Fitting a minibinder to a tetratricopeptide repeat protein from Aeromonas

The helices of this target mix oily and aromatic side chains with charged and polar ones. Covering an oily group releases water and generally favors association, but burying a charge without a partner is costly. A binder has to strike that balance while holding its own fold.

The target sequence, possibly one domain of a larger protein: MTYGEYTGDDAAHDMIEKEKFMKQKYQEAVSYEFGIGVDADFLKAIEIYEIAALRGHPQSNLKLGILYFHGHGVTQNINKAIKYFWKAGERGCALSYFTLGWIYDEGVLIPKDDDKAEYCYKKSAEKGNGNAQYNLSQLCLKISEKKAKKSYEKNQ

The starting 68-residue binder: MLEEIIDALKKRFNGYLTPEEQEELDKKLDKISHHARDHGDDFSDAFDVLQVYFIMFYVYIQKQKKKK

Every structure and outcome here was computed, and none came from an assay. A script chose the swaps and made them in the parent sequence, meaning the best design at that point. Swaps always refer to binder residues.

Trial 1 made D48S in the binder's third helix. The starting design had no reliable placement on the target, so D48 had no known partners. Predicted binding stayed about level, and the swap was dropped. S48 formed a hydrogen bond to target Y26, which apparently was too little to matter.

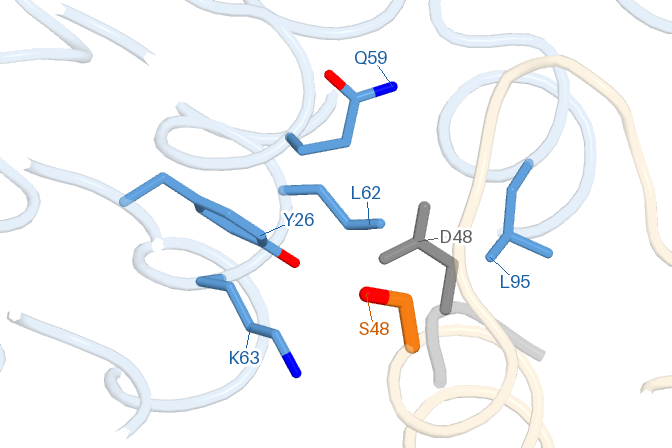
D48S beside target Y26, Q59, L62, K63 and L95, with the old side chain in gray, the new one in orange and target residues in blue. Here and below, any dashes link polar atoms that lie close in one sampled model; a bond that most other predictions lack is treated as absent in the text.

Trial 2 paired L9M in the first helix with K66M in the third, again with no known contacts to begin from. The predicted result was a draw, leaving the parent sequence unchanged. M9 rested on target F34 and M66 grazed target V108, but these oily contacts brought no clear advantage.

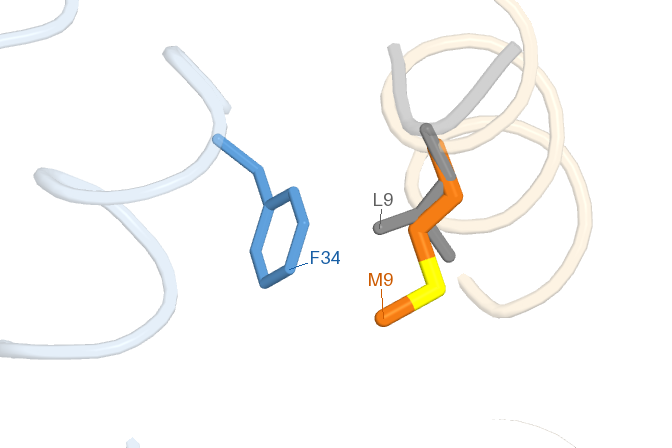
L9M next to target F34.

Trial 3 combined A8S in the first helix with Y58E in the third, neither old residue having an assignable partner. There was no appreciable predicted change, and neither swap was kept. The variant also lacked a dependable pose, so it revealed little about either position.

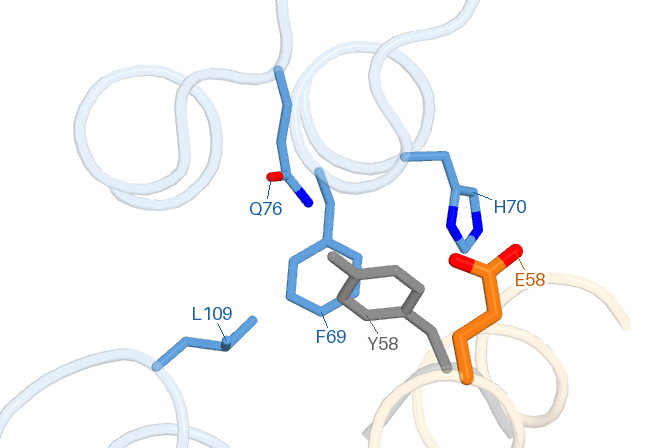
Y58E with target F69, H70, Q76 and L109.

Trial 4 introduced F54L, Y58K and Q62E along the third helix of the same unplaced binder. Predicted binding again held steady, and the swaps were set aside. The model still could not place the binder with confidence, leaving no contacts to interpret.

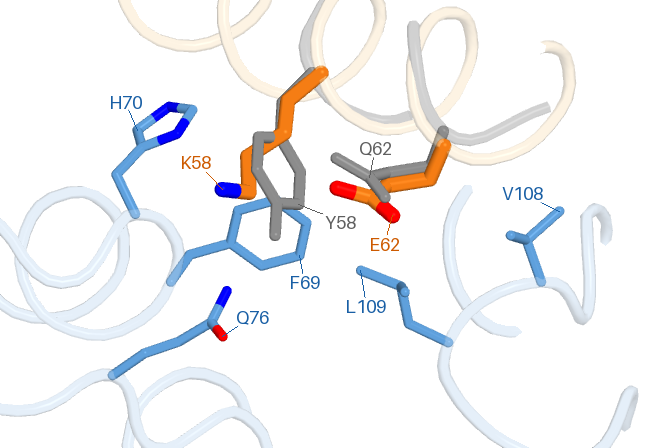
Y58K and Q62E with target F69, H70, Q76, V108 and L109.

Trial 5 made I5M in the first helix, where the isoleucine had no established contacts. This gave a predicted gain, and the variant became the parent sequence. The binder now had a credible pose, with M5 against target V30, F34 and I36. Methionine is longer and more flexible than isoleucine and suits helices better, which may have helped it settle onto this oily patch.

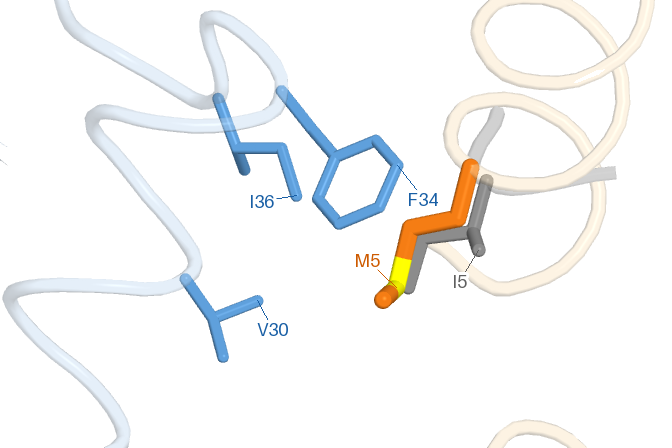
I5M with target V30, F34 and I36.

Trial 6 brought together E4G, D48E and V52L. Binder E4 had brushed target I36, D48 had lain against target L62 and formed a salt bridge with target K63, and V52 had sat on target L95 and F98. A predicted loss followed, and the swaps were discarded. The pose became uncertain again. Glycine could have loosened the first helix, or the longer side chains could have crowded the interface, but the effects could not be separated.

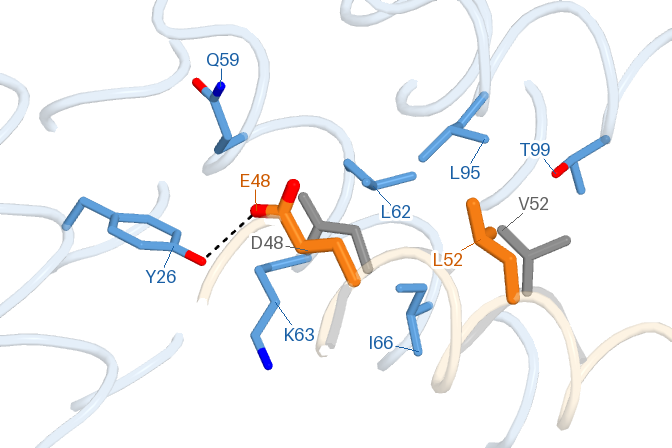
D48E and V52L with target Y26, Q59, L62, K63, I66, L95 and T99.

Trial 7 removed a hydroxyl with Y58F. The tyrosine had contacted target F69, H70 and L109 and hydrogen-bonded to target Q76. Predicted binding hardly moved, so Y58 stayed. F58 still met F69 and H70, while the Q76 bond disappeared, as did one from binder K66 to the backbone of target V108. Neither hydrogen bond seemed essential.

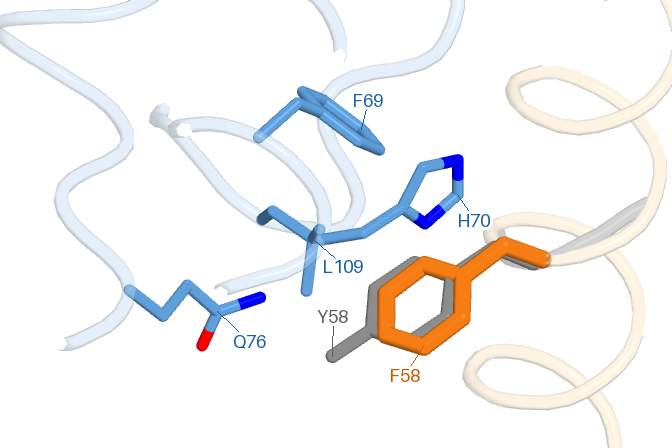
Y58F with target F69, H70, Q76 and L109.

Trial 8 made A8G, deleting a methyl group that had leaned on target F34. The variant roughly tied with the parent sequence in predicted binding and was not adopted. G8 had no lasting contact with the target, suggesting that the methyl had contributed little.

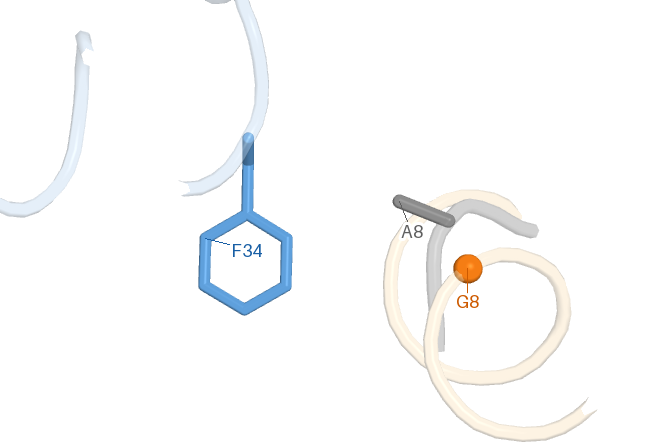
A8G next to target F34.

Trial 9 changed neighbors in the third helix, F54M and I55L. Binder F54 had only skimmed target H70, while I55 had pressed on target F69 and F85. The pair produced a predicted gain and was carried forward. M54 made no consistent contact, L55 met F69 and H70, and binder V49 reached target L95. Binder Y58 lost its contacts with target F69 and Q76, and binder K63 left target V108. The helix may have seated more comfortably, though neither swap could claim that alone.

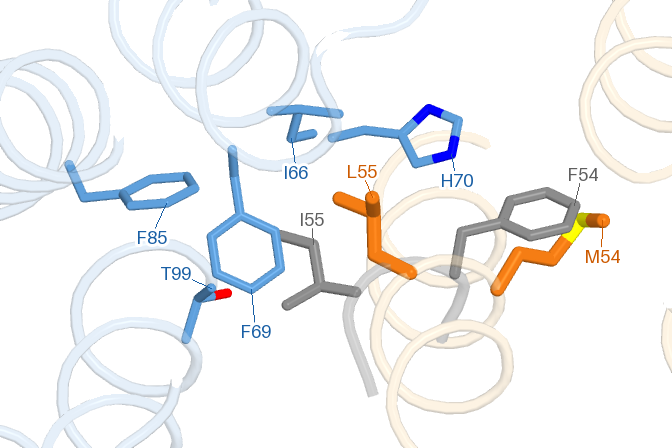
I55L and F54M with target I66, F69, H70, F85 and T99.

Trial 10 joined Y16R, in the loop after the first helix, with S44D in the third helix. Neither old residue had regularly touched the target. Another predicted gain resulted, and both swaps entered the parent sequence. R16 lightly touched target H70 and H72, while D44 stayed clear. Binder L9 gained contact with target F34, whereas binder R12 and L55 lost target E33 and H70, respectively. These small shifts did not clearly explain the result.

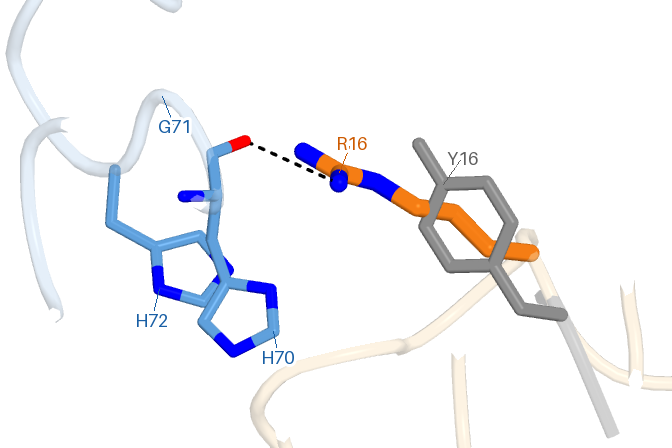
Y16R near target H70, G71 and H72, with the old binder laid onto the new pose.

Trial 11 made M56D and V59T in the third helix. Binder M56 had covered target F98 and W102, and V59 had nestled against target F69, W102 and V108. The predicted loss was large, and both were rejected. D56 retained only W102, and T59 scarcely reached valine's former partners. Binder F13 also left target H70, although binder V52 and L55 picked up contacts. Putting a charge and a hydroxyl against this oily surface probably cost them water without offering adequate polar partners.

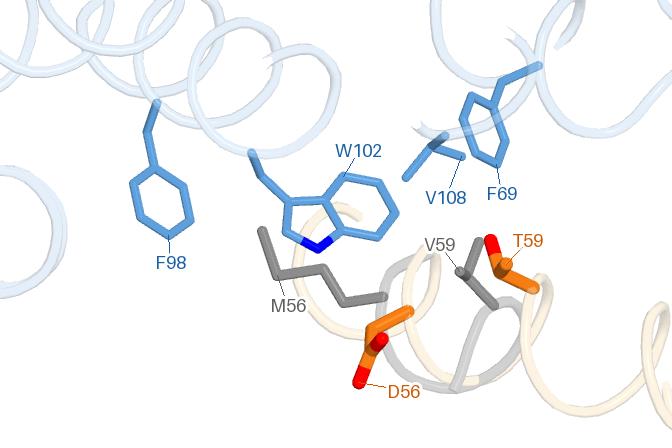
V59T and M56D with target F69, F98, W102 and V108.

Trial 12 reversed a loop charge with R16E. The arginine had made only glancing contact with target H70 and H72. This single swap caused a large predicted loss, so R16 remained. The variant had no trustworthy pose. Since neutral tyrosine had also supported a pose, negative charge here may have been the trouble, though such light contacts did not explain the size of the effect.

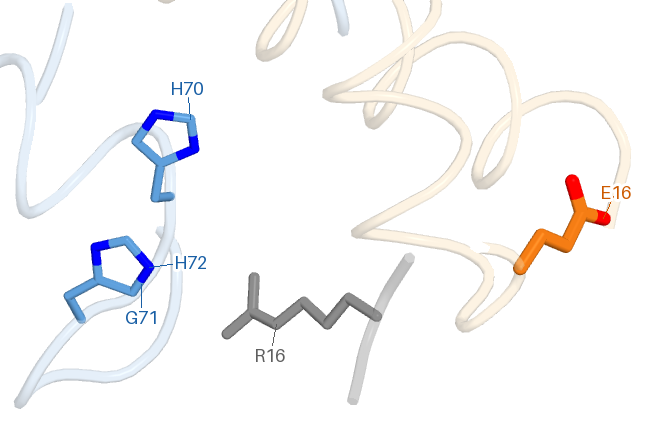
R16E near target H70, G71 and H72, with the variant laid onto the earlier design's pose.

Trial 13 combined F13L with D48E. Binder F13, in the first helix, had lain across target H70 and H72, and D48 had engaged target L62 and K63. The outcome was a predicted loss, and the parent sequence stood. L13 no longer held the histidines, and E48 met target Q59 and L62 without the salt bridge. Binder V49 lost target L95, while binder R12 and L55 gained contacts. Losing a flat ring against the histidines was a plausible cause, but the longer acid may have contributed.

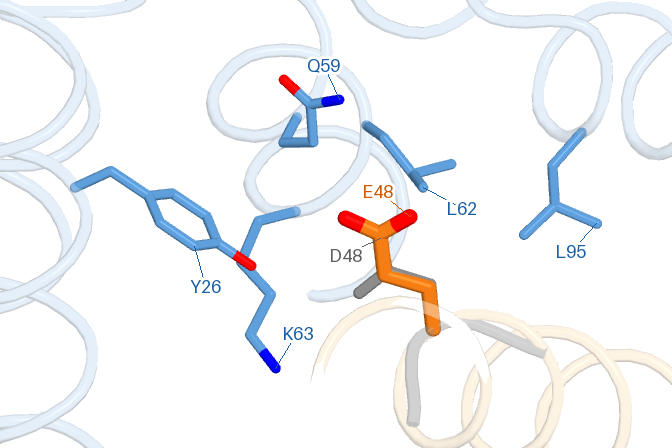
D48E with target Y26, Q59, L62, K63 and L95.

Trial 14 made L17Y at a loop position with no persistent target contact. It earned a predicted gain and was retained. Y17 did not engage the target either. Elsewhere, binder R12, V52 and L55 gained target E33, F98 and F85, respectively, while binder L9, V49 and L55 lost target F34, L95 and W102. The effect was presumably indirect, perhaps through the shape of the loop.

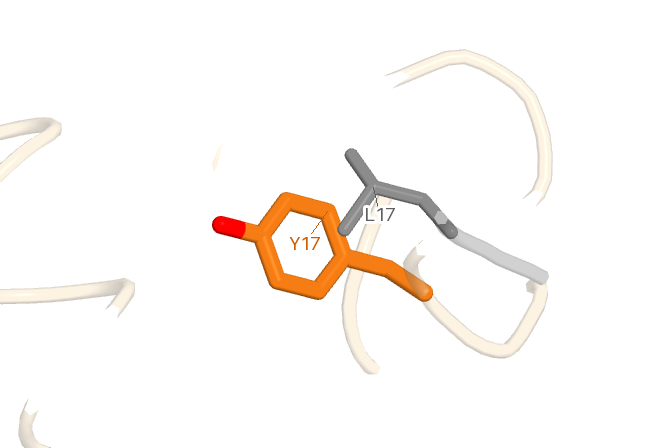
L17Y, with no target residue close enough to be drawn.

Trial 15 altered the far end of the third helix with Y60K, I61V and K66M. Binder Y60 and I61 had lacked stable target contacts, and K66 had hydrogen-bonded to the backbone of target V108. Together they delivered a predicted gain and joined the parent sequence. K60 lay on target W102, V61 remained out of contact, M66 just grazed V108, and binder L55 added target I103. Lysine's long hydrocarbon stem and positive tip can both suit a tryptophan ring, a possible explanation that was never tested separately.

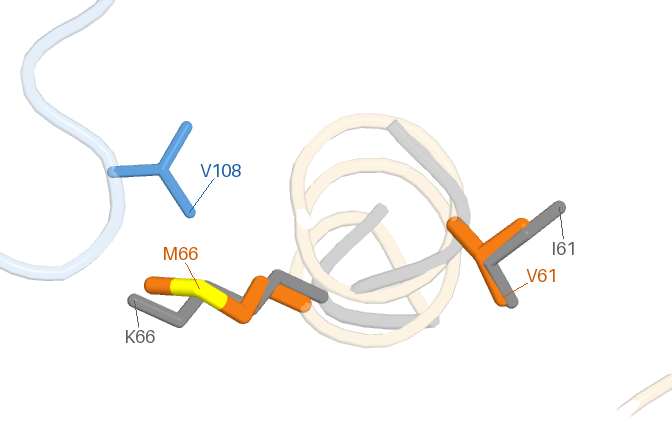
K66M and I61V with target V108.

Trial 16 paired D7E with D48A. Binder D7, in the first helix, had no regular partner, while D48 still lay on target L62 and paired with target K63. The prediction showed neither gain nor loss, and the swaps were left behind. E7 stayed off the target, and A48 only brushed target L62 and L95. The salt bridge therefore appeared dispensable, perhaps because water competes well for such charges.

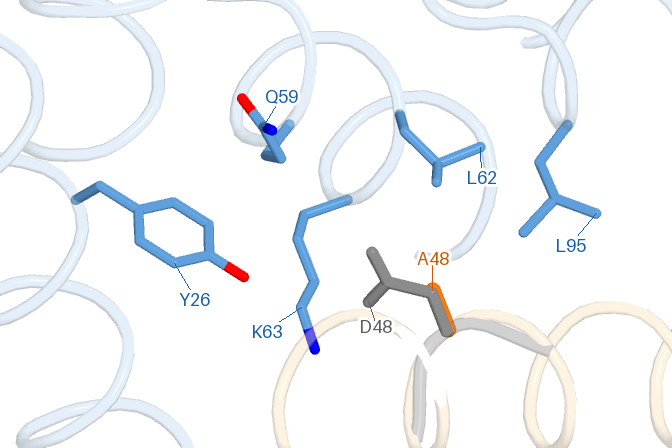
D48A with target Y26, Q59, L62, K63 and L95.

Trial 17 made F13L, Q51D and Q62K. Binder F13 had rested on target H70 and H72, Q51 had hydrogen-bonded to target K63 and lain against target I66, and Q62 had skimmed target V108. A large predicted loss ruled out the combination. L13 again lost the histidines, and K62 met target L109. D51 kept I66 and formed a salt bridge with target K63, but sat near the like-charged target E33. Among other shifts, binder V52 traded target F98 for T99. Charge repulsion and the missing ring were both likely suspects, with neither isolated.

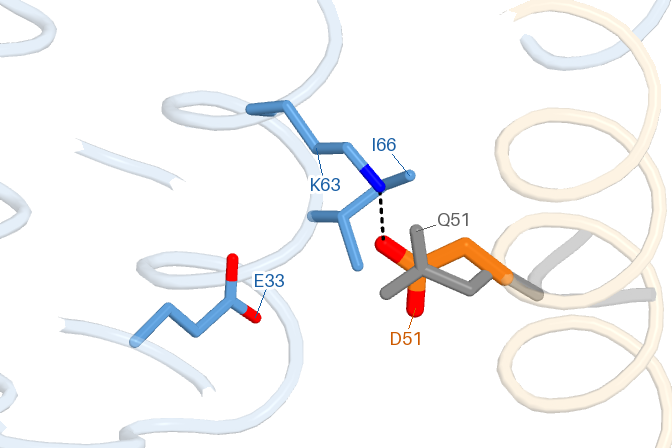
Q51D with target E33, K63 and I66.

The best design came from trial 15 and carried I5M, Y16R, L17Y, S44D, F54M, I55L, Y60K, I61V and K66M. It had a confidently modelled interface and a large predicted gain over the start.

Its sequence: MLEEMIDALKKRFNGRYTPEEQEELDKKLDKISHHARDHGDDFDDAFDVLQVYMLMFYVKVQKQKMKK

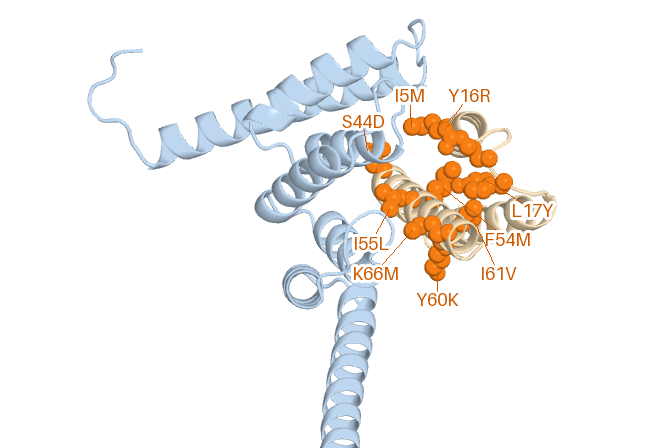
The final complex, with the target in pale blue, the binder in pale orange and side chains that differ from the start as orange spheres.

Overall, the predictions favored broad oily coverage by two binder helices. In the first, M5 was the clearest single lesson, covering target F34 alongside binder A8 and L9. Binder R12 formed a salt bridge with target E33, and F13 laid a ring against target H70 and H72. In the third helix, nonpolar V52, L55, M56 and V59 spanned the surface around target F69, F85, L95, F98, W102 and V108. At its edge, binder K60 met target W102 and binder K63 paired with target E106. The loop did well with R16 and Y17, despite little direct contact.

The predictions argued against glutamate at binder position 16 and against making positions 56 and 59 polar together. With less certainty, because other swaps came along, they disfavored leucine at 13, aspartate at 51 and glutamate at 48. The methyl of binder A8, the hydroxyl of Y58 and the salt bridge of D48 all appeared expendable. What the models favored most was nonpolar side chains over the target's aromatic surface, with charges placed away from others of the same sign.